# Antibody variants against a BAH domain-containing protein

The target is a BAH domain-containing protein from Mesangiospermae.

Target sequence: MAKTRPGIPTKTKTGKRDLESYTIRGTNKIVRVGDCVLMRPSDTGKPPYVARIEKIESDARNNVKVRVRWYYRPEESLGGRRQFHGAKELFLSDHYDVQSAHTIEGKCIVHSFKNYTKLENVGAEDYYCRFEYKAASGGFTQTELLCTANVRCLITRMISWYNVRGARTGIILLVWA

Starting antibody Fv: VH: QVQLQESGPGLVKPSETLSLTCTVSGFSVSDDDGHWVRQAPGKGLEWLGVISFDGINNYNTPFTSRLTISVDTSKNQFSLKLSSVTAADTAVYYCAREYIFALRHWGQGTLVTVSS VL: EIVLTQSPDFQSVTPKEKVTITCRASQSVDYYLHWYQQKPDQSPKLLIKHADTLLSGIPSRFSGSGSGTDFTLTINSLEAEDAATYYCQQNFNGLWTFGQGTKLEIK

Structure prediction before any mutation:
Amino acid sequence: MAKTRPGIPTKTKTGKRDLESYTIRGTNKIVRVGDCVLMRPSDTGKPPYVARIEKIESDARNNVKVRVRWYYRPEESLGGRRQFHGAKELFLSDHYDVQSAHTIEGKCIVHSFKNYTKLENVGAEDYYCRFEYKAASGGFTQTELLCTANVRCLITRMISWYNVRGARTGIILLVWA
Amino acid sequence: QVQLQESGPGLVKPSETLSLTCTVSGFSVSDDDGHWVRQAPGKGLEWLGVISFDGINNYNTPFTSRLTISVDTSKNQFSLKLSSVTAADTAVYYCAREYIFALRHWGQGTLVTVSS
Amino acid sequence: EIVLTQSPDFQSVTPKEKVTITCRASQSVDYYLHWYQQKPDQSPKLLIKHADTLLSGIPSRFSGSGSGTDFTLTINSLEAEDAATYYCQQNFNGLWTFGQGTKLEIK
Repeated sequence: MAKTRPGIPTKTKTGKRDLESYTIRGTNKIVRVGDCVLMRPSDTGKPPYVARIEKIESDARNNVKVRVRWYYRPEESLGGRRQFHGAKELFLSDHYDVQSAHTIEGKCIVHSFKNYTKLENVGAEDYYCRFEYKAASGGFTQTELLCTANVRCLITRMISWYNVRGARTGIILLVWA
Repeated sequence: QVQLQESGPGLVKPSETLSLTCTVSGFSVSDDDGHWVRQAPGKGLEWLGVISFDGINNYNTPFTSRLTISVDTSKNQFSLKLSSVTAADTAVYYCAREYIFALRHWGQGTLVTVSS
Repeated sequence: EIVLTQSPDFQSVTPKEKVTITCRASQSVDYYLHWYQQKPDQSPKLLIKHADTLLSGIPSRFSGSGSGTDFTLTINSLEAEDAATYYCQQNFNGLWTFGQGTKLEIK
């Protein structure tokens, strides 16, 4: 499926019924509100999209839809993947959407960065998040996560990254400890 | 299961280029970053740099002008080239797999001697 | 550049005793500090990641603690097989550095 455009409001309509869960087609796995899921893109050459389930609804024709909040892979962001982004890193965006539940391929876990570093093994379903991303503007905010340099981040490269984005107002400078 | 193996010439002449290859099994170089670390005889560990399959790399500051680390995903290998070597570059060279931001798996190491 | 200074450089210890090795960073590395063991003629082996997380297969007598600038590796009841050189390593800012090493010998 294709994502909707960022920044466009999504409004609920009458005639929809709230569901507590959805069983992924061809499996016994159950998805509930608050779970993170992998969703099939229309482009077969792309990796699955990652989303958090915000709501599960049945429409008037009994089609199951999910309201989601998208996680962005760094390469999906306006700034692109940078040297300090990890392979399993995601950004929690402000981009909400409504998609058919049939696009859900599986469940995944998006850990805090601190919890991710404590894992013994990383499975295909494990990701982490440390930044929030404003999808329409390309800006980043840091929520309750401290922004610390990872193994790929240099202070000099962090300064260049801020300069490339062109605006000092869009980035929180908490990495200067 | 997971294995890394360094290969390359054990003797290199001064001013020439040291070239090593790390062959990996039990995981794909497209999944985890590869590192090079060296240890001069009787000395401590020295980090050289890191490469991922998408071309993101980072080198330790003294080596930025001489070091190239590359990856070949079709052969499941990553490689080291260090140009203009001197006797100070004599060391055991290790390749290592970064897993969850630490060097979890190491090769056995290969001694490279720089001598005329 | 973040410099890691280990203490002591060398220690000769009796089996069954408690051993403590310290690592001090020249600036805060938060919890991005790891410990490796290297026995003679062997590759380094990861013991502890992120200050205090013990790897599977490492004996429970090993533990790590600390954050910021001061870190400790502890071996609660030394075994003869623990004779090795121990290194701390940081990766806080993308320029990885190792401590100078601590060599442990058995009396």

All structures and binding effects here are computed predictions, not measurements.

## Trial 1: H:Y99F

H:Y99F removes a hydroxyl from CDR-H3 (H: and L: mark the binder's heavy and light chains, target residues have no prefix, and each chain is numbered sequentially). The tyrosine rests against N121 and V122 and hydrogen-bonds to the V122 backbone.

Predicted target engagement is greatly reduced relative to the starting design. The variant has no reliable pose, but since the ring is retained, the missing hydrogen bond is the likely cost.

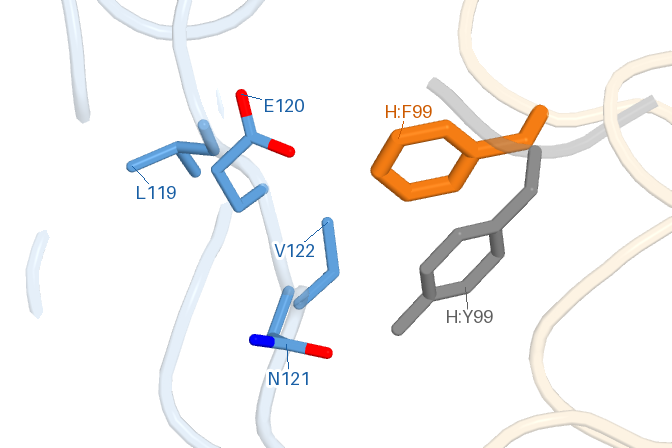
H:Y99F near L119, E120, N121 and V122, with the old side chain gray, the new one orange and target residues blue. Dashes in these pictures mark polar contacts in a single prediction; only those that persist from model to model count as bonds in the text.

## Trial 2: H:Y99H

Here H:Y99H puts a smaller, polar ring in place of the same tyrosine beside N121 and V122.

Modelled binding is diminished, and the binder's placement is uncertain. Histidine can form hydrogen bonds, which may explain a milder penalty than with phenylalanine, but it probably lacks the reach of the tyrosine hydroxyl.

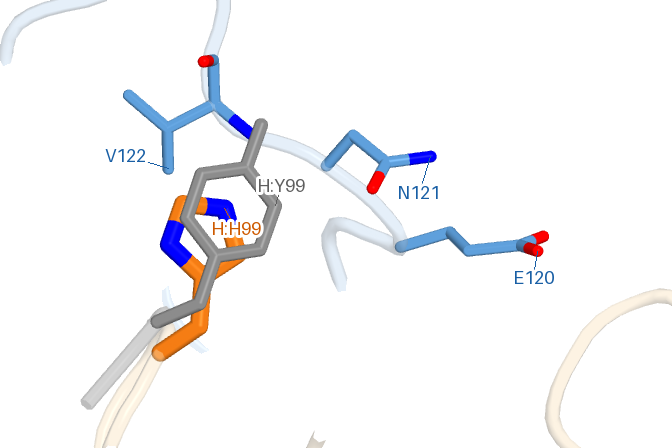
H:Y99H beside E120, N121 and V122.

## Trial 3: L:N91S/L:N93G

L:N91S/L:N93G shrinks two CDR-L3 residues. L:N91 grazes N150 and V151, while L:N93 just reaches L154.

The change decreases predicted affinity and leaves no dependable pose. Such faint contacts hardly explain the loss, though the smaller residues may loosen the loop.

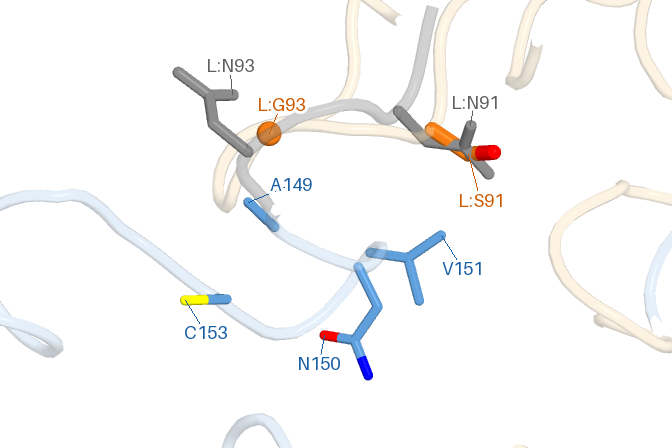
L:N91S/L:N93G superposed on the earlier design's pose, near A149, N150, V151 and C153.

## Trial 4: L:N93S

L:N93S changes only the asparagine that brushes L154, keeping the position polar.

This variant is expected to bind about as well as the start, which remains the best design so far. The serine makes no lasting contact, and the pose shifts, losing the H:D33 salt bridge to R152 and the packing of H:Y99 against V122. Neither those contacts nor the asparagine appears essential.

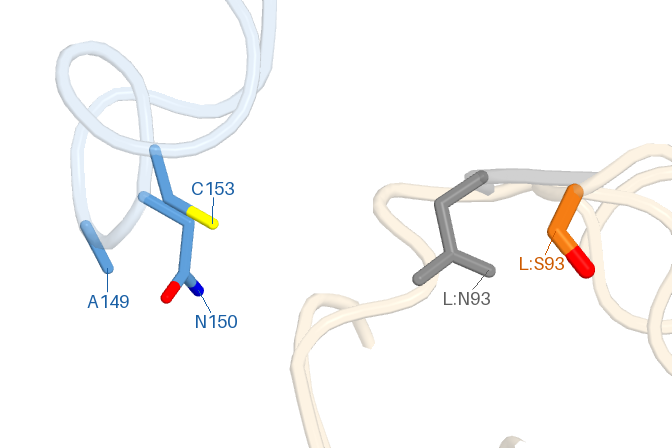
L:N93S with A149, N150 and C153.

## Trial 5: H:F101Y/H:R104K

H:F101Y/H:R104K makes two conservative mutations in CDR-H3. H:F101 nestles among F113, Y116, T117 and Y128, whereas H:R104 has no persistent target contact.

The variant is predicted to bind less strongly than the best design so far, and its pose is unresolved. A hydroxyl may be costly to bury in that aromatic patch, but an indirect effect of the lysine is also possible.

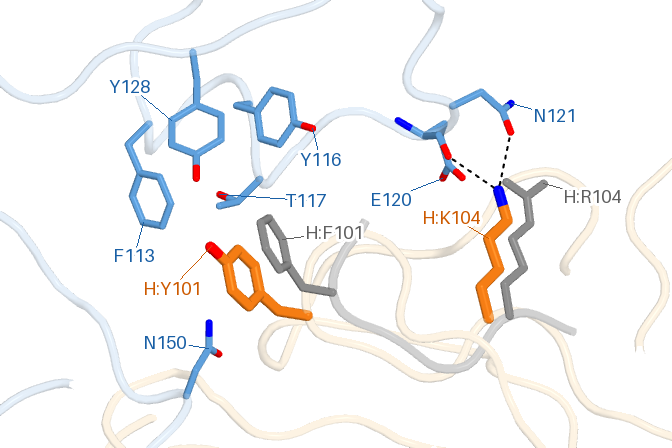
H:F101Y/H:R104K with target residues including F113, Y116, T117 and Y128.

## Trial 6: L:K49Y/L:L55Q

L:K49Y/L:L55Q replaces a framework lysine that hydrogen-bonds to the L119 backbone and a CDR-L2 leucine that skims E120.

Computed engagement falls far below that of the best design so far. Without a trustworthy pose, I can only suspect that a bulky tyrosine cannot reproduce the flexible lysine's bond. The glutamine may contribute too.

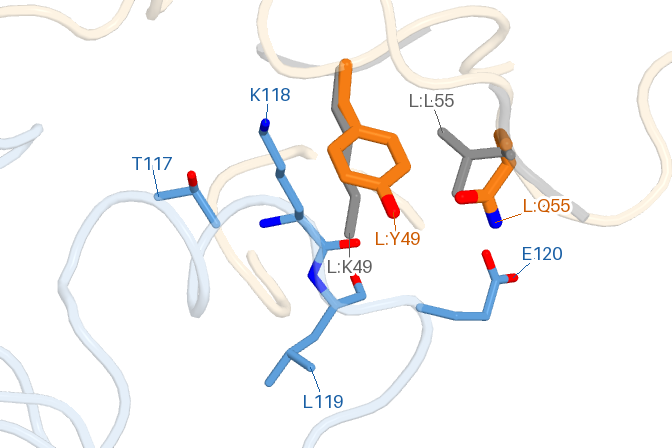
L:K49Y/L:L55Q overlaid on the earlier design's pose, beside T117, K118, L119 and E120.

## Trial 7: H:I56G/L:N91F

H:I56G/L:N91F removes the CDR-H2 side chain lying against Q83 and puts a large ring where L:N91 lightly meets N150 and V151.

Predicted binding is diminished, with no well-defined placement. Lost packing at Q83 or crowding around CDR-L3 could each account for it.

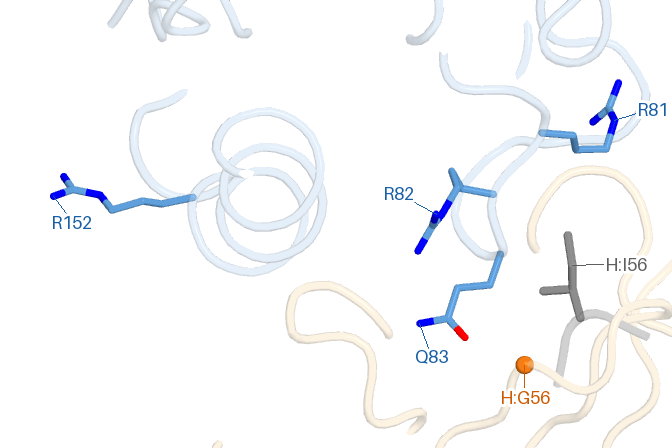
H:I56G near R81, R82, Q83 and R152.

## Trial 8: H:I56L/L:Y32M

H:I56L/L:Y32M rearranges the branching of the side chain against Q83 and swaps the CDR-L1 tyrosine on F113 for methionine.

Together they increase predicted affinity, and the variant becomes the best design so far. Both new residues keep the old partners. In the shifted pose, H:S52 gains a hydrogen bond to Q83 and H:D33 loses its salt bridge to R152. The reshaped hydrophobic side chains may let the binder seat better, although their contributions cannot be separated.

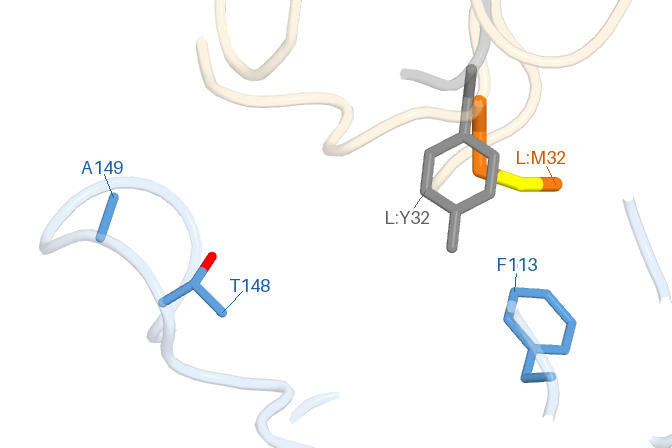
L:Y32M beside F113, T148 and A149.

## Trial 9: H:F101Y/L:S28E

On this new background, H:F101Y/L:S28E adds a hydroxyl to the ring among F113, Y116, T117 and Y128, and a negative charge at a CDR-L1 position with no stable contact.

The variant is expected to bind worse. H:Y101 hydrogen-bonds to Y128 and still packs against F113 and Y128, but gives up Y116 and T117. The binder also moves, breaking the bond from H:S52 to Q83, while L:E28 finds no regular partner. The new hydrogen bond apparently fails to repay these losses.

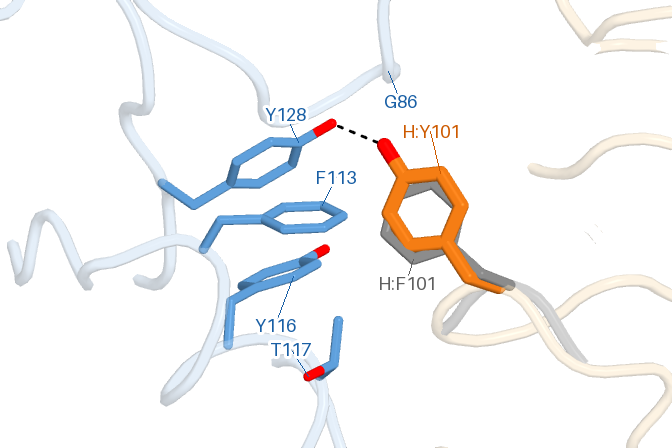
H:F101Y among G86, F113, Y116, T117 and Y128.

## Trial 10: H:F101Y/L:F92R

H:F101Y/L:F92R combines the same mutation at the aromatic patch with an arginine in CDR-L3, where L:F92 currently has no consistent target contact.

The variant is predicted to bind much less strongly than the best design so far. H:Y101 again hydrogen-bonds to Y128, now packing only against F113 and Y116, and the shifted pose again lacks the H:S52 bond to Q83. L:R92 grazes A149 and L154, so a charge beside nonpolar side chains may add to the penalty.

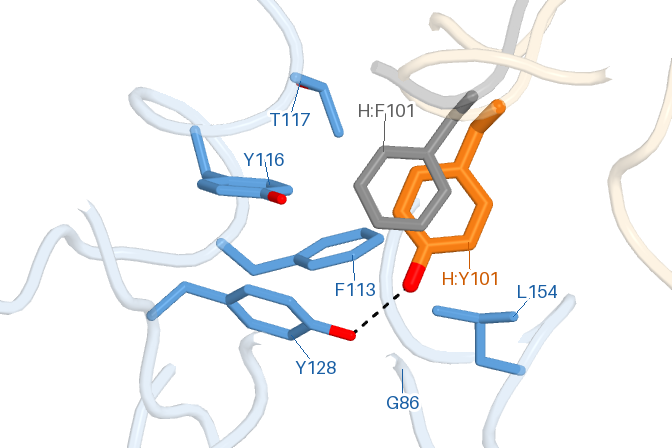
H:F101Y with target residues including F113, Y116, Y128 and L154.

## Trial 11: H:F101Y/H:R104L

H:F101Y/H:R104L alters the ring facing F113, Y116, T117 and Y128 while making the noncontacting CDR-H3 arginine hydrophobic.

Modelled engagement is sharply reduced, and no convincing pose emerges. The arginine might support the loop indirectly. Every variant containing H:F101Y has fared worse, which casts suspicion on the hydroxyl, though none tests it alone.

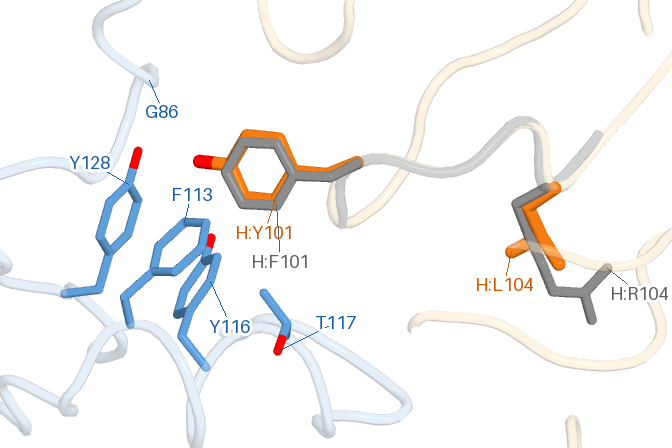
H:F101Y/H:R104L placed on the earlier design's pose, near F113, Y116, T117 and Y128.

## Trial 12: L:Y31F/L:N93I

L:Y31F/L:N93I makes two light-chain positions more hydrophobic. L:Y31 in CDR-L1 leans on K114, and L:N93 has no settled contact in the current pose.

Predicted binding is enhanced, and both mutations are carried forward. The pose adjusts so that L:F31 covers F113, K114 and T117, L:I93 brushes L154, and H:F101 releases T117. Broader packing by the ring is a plausible reason, but the gain belongs to the pair.

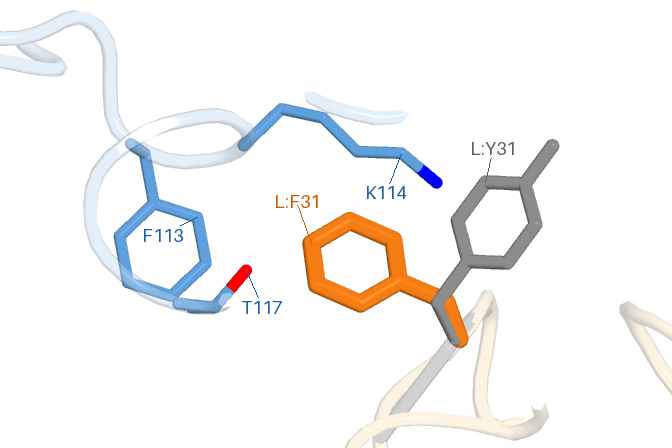
L:Y31F against F113, K114 and T117, with the old binder superposed on the new pose.

## Trial 13: L:F92G/L:I93T

L:F92G/L:I93T strips hydrophobic bulk from CDR-L3, where L:F92 has no sustained contact and L:I93 only just meets L154.

The change leaves predicted affinity essentially unaltered and is not kept. Neither new residue holds a contact. As the binder shifts, H:I100 picks up N121 and H:F101 regains T117, while H:N58 leaves Q83. These exchanges may roughly cancel, and the replaced side chains seem to contribute little in this background.

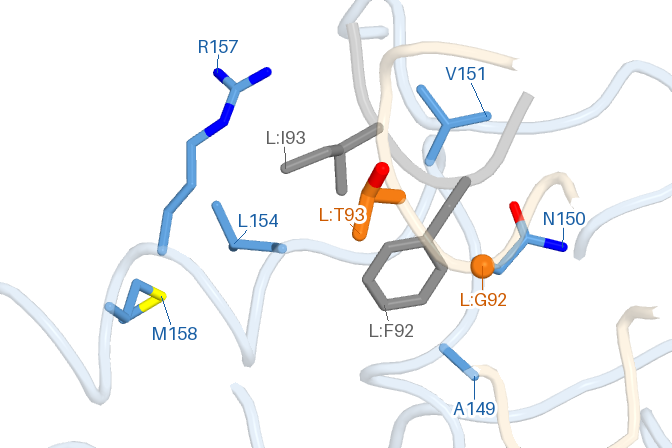
L:F92G/L:I93T with target residues including V151, L154, R157 and M158.

## Trial 14: H:F53Y/H:I100V

H:F53Y/H:I100V adds a hydroxyl to the CDR-H2 ring lying over R81, G86 and A87, and shortens the CDR-H3 isoleucine touching Y116, T117, L119 and V122.

This variant is expected to bind worse. H:Y53 retains only a glancing contact with R81, H:V100 keeps Y116 and T117 but loses L119 and V122, and H:Y99 no longer rests on N121. Packing thins at both sites, so either mutation could be responsible.

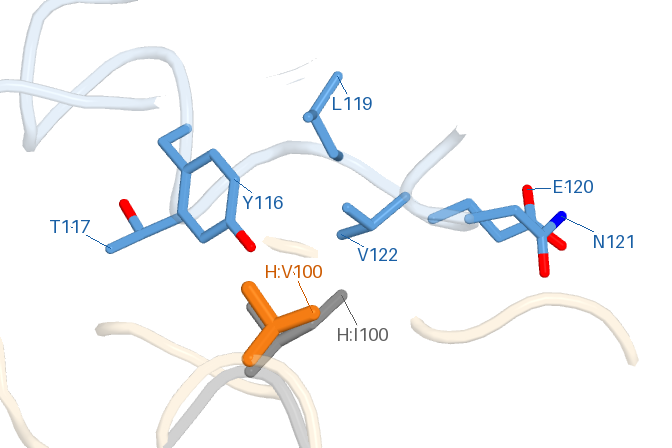
H:I100V with target residues including Y116, T117, L119 and V122.

## Trial 15: H:D54S

H:D54S replaces a CDR-H2 aspartate, which forms a salt bridge with R81, with a small neutral residue.

The variant is predicted to bind more strongly than the best design so far and takes its place. The serine scarcely reaches R81, yet over in the light chain L:I93 gains packing against M158 and W161. The local contacts do not explain the gain. Perhaps the salt bridge barely repays the cost of desolvating its charges, and releasing it permits a closer fit elsewhere.

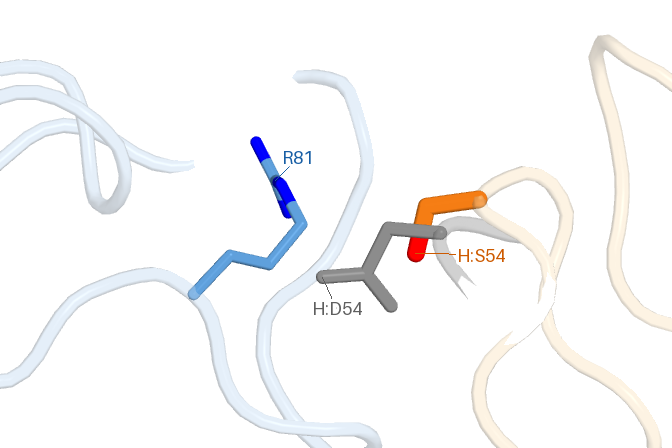
H:D54S beside R81.

## Trial 16: H:F101V/L:H50T

H:F101V/L:H50T exchanges two rings for small branched side chains. H:F101 sits against F113, Y116 and Y128, and L:H50 in CDR-L2 rests on T117.

Modelled binding is diminished, so neither mutation is kept. H:V101 touches F113 and T117 but loses Y116 and Y128. L:T50 retains T117 and hydrogen-bonds to K118 through both backbone and side chain. K118 also gains a salt bridge with L:D52 and a hydrogen bond with L:T53, while H:I100 picks up N121. These mostly polar additions seem unable to offset the lost aromatic packing.

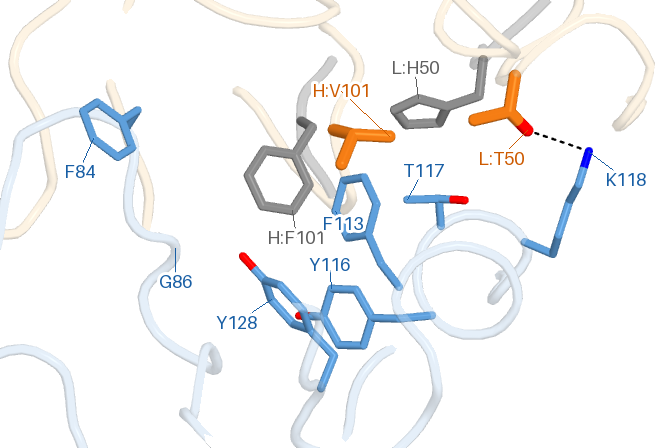
H:F101V/L:H50T with target residues including F113, Y116, T117, K118 and Y128.

## The best design and what the target favors

The best design overall comes from trial 15. It carries H:D54S/H:I56L/L:Y31F/L:Y32M/L:N93I, has a confidently modelled interface, and is predicted to bind far better than the start.

Final sequence: VH: QVQLQESGPGLVKPSETLSLTCTVSGFSVSDDDGHWVRQAPGKGLEWLGVISFSGLNNYNTPFTSRLTISVDTSKNQFSLKLSSVTAADTAVYYCAREYIFALRHWGQGTLVTVSS VL: EIVLTQSPDFQSVTPKEKVTITCRASQSVDFMLHWYQQKPDQSPKLLIKHADTLLSGIPSRFSGSGSGTDFTLTINSLEAEDAATYYCQQNFIGLWTFGQGTKLEIK

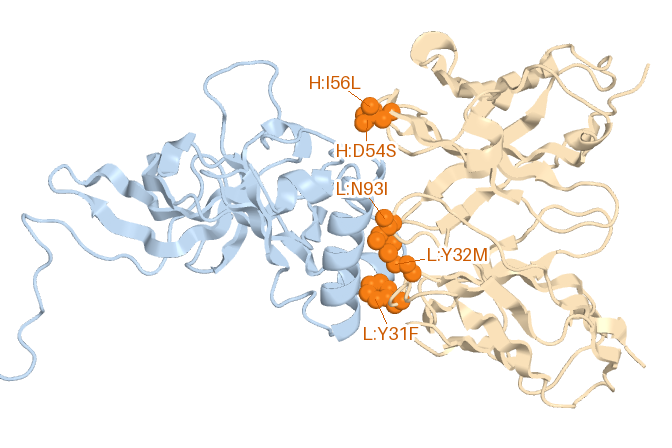
The whole final complex, with the target pale blue, the binder pale orange and side chains that differ from the start as orange spheres.

The predictions favor a largely hydrophobic grip on the target's surface from F113 to Y128. CDR-H3 supplies its core: phenylalanine at H:101 against F113, Y116 and Y128, isoleucine at H:100 reaching L119 and V122, and tyrosine at H:99 bonding to the V122 backbone. Alongside them, the favored light chain has nonpolar L:F31 and L:M32 against F113, L:H50 on T117, and L:K49 donating hydrogen bonds to the T117 and L119 backbone.

At the loop from R81 to A87, the models prefer hydrophobic packing by H:F53 and H:L56, with neutral serine over aspartate at H:54. L:F92 and L:I93 cover the helical surface at L154, R157, M158 and W161, though the case for needing them is weaker, since an earlier background tolerates their joint replacement.

The predictions argue against losing the H:Y99 hydroxyl. With the caution that paired mutations require, they also disfavor adding hydroxyls at H:53 or H:101, shrinking H:56, H:100 or H:101, and putting tyrosine at L:49. On this target, extra hydrogen bonds and salt bridges appear to be a poor trade for close nonpolar packing.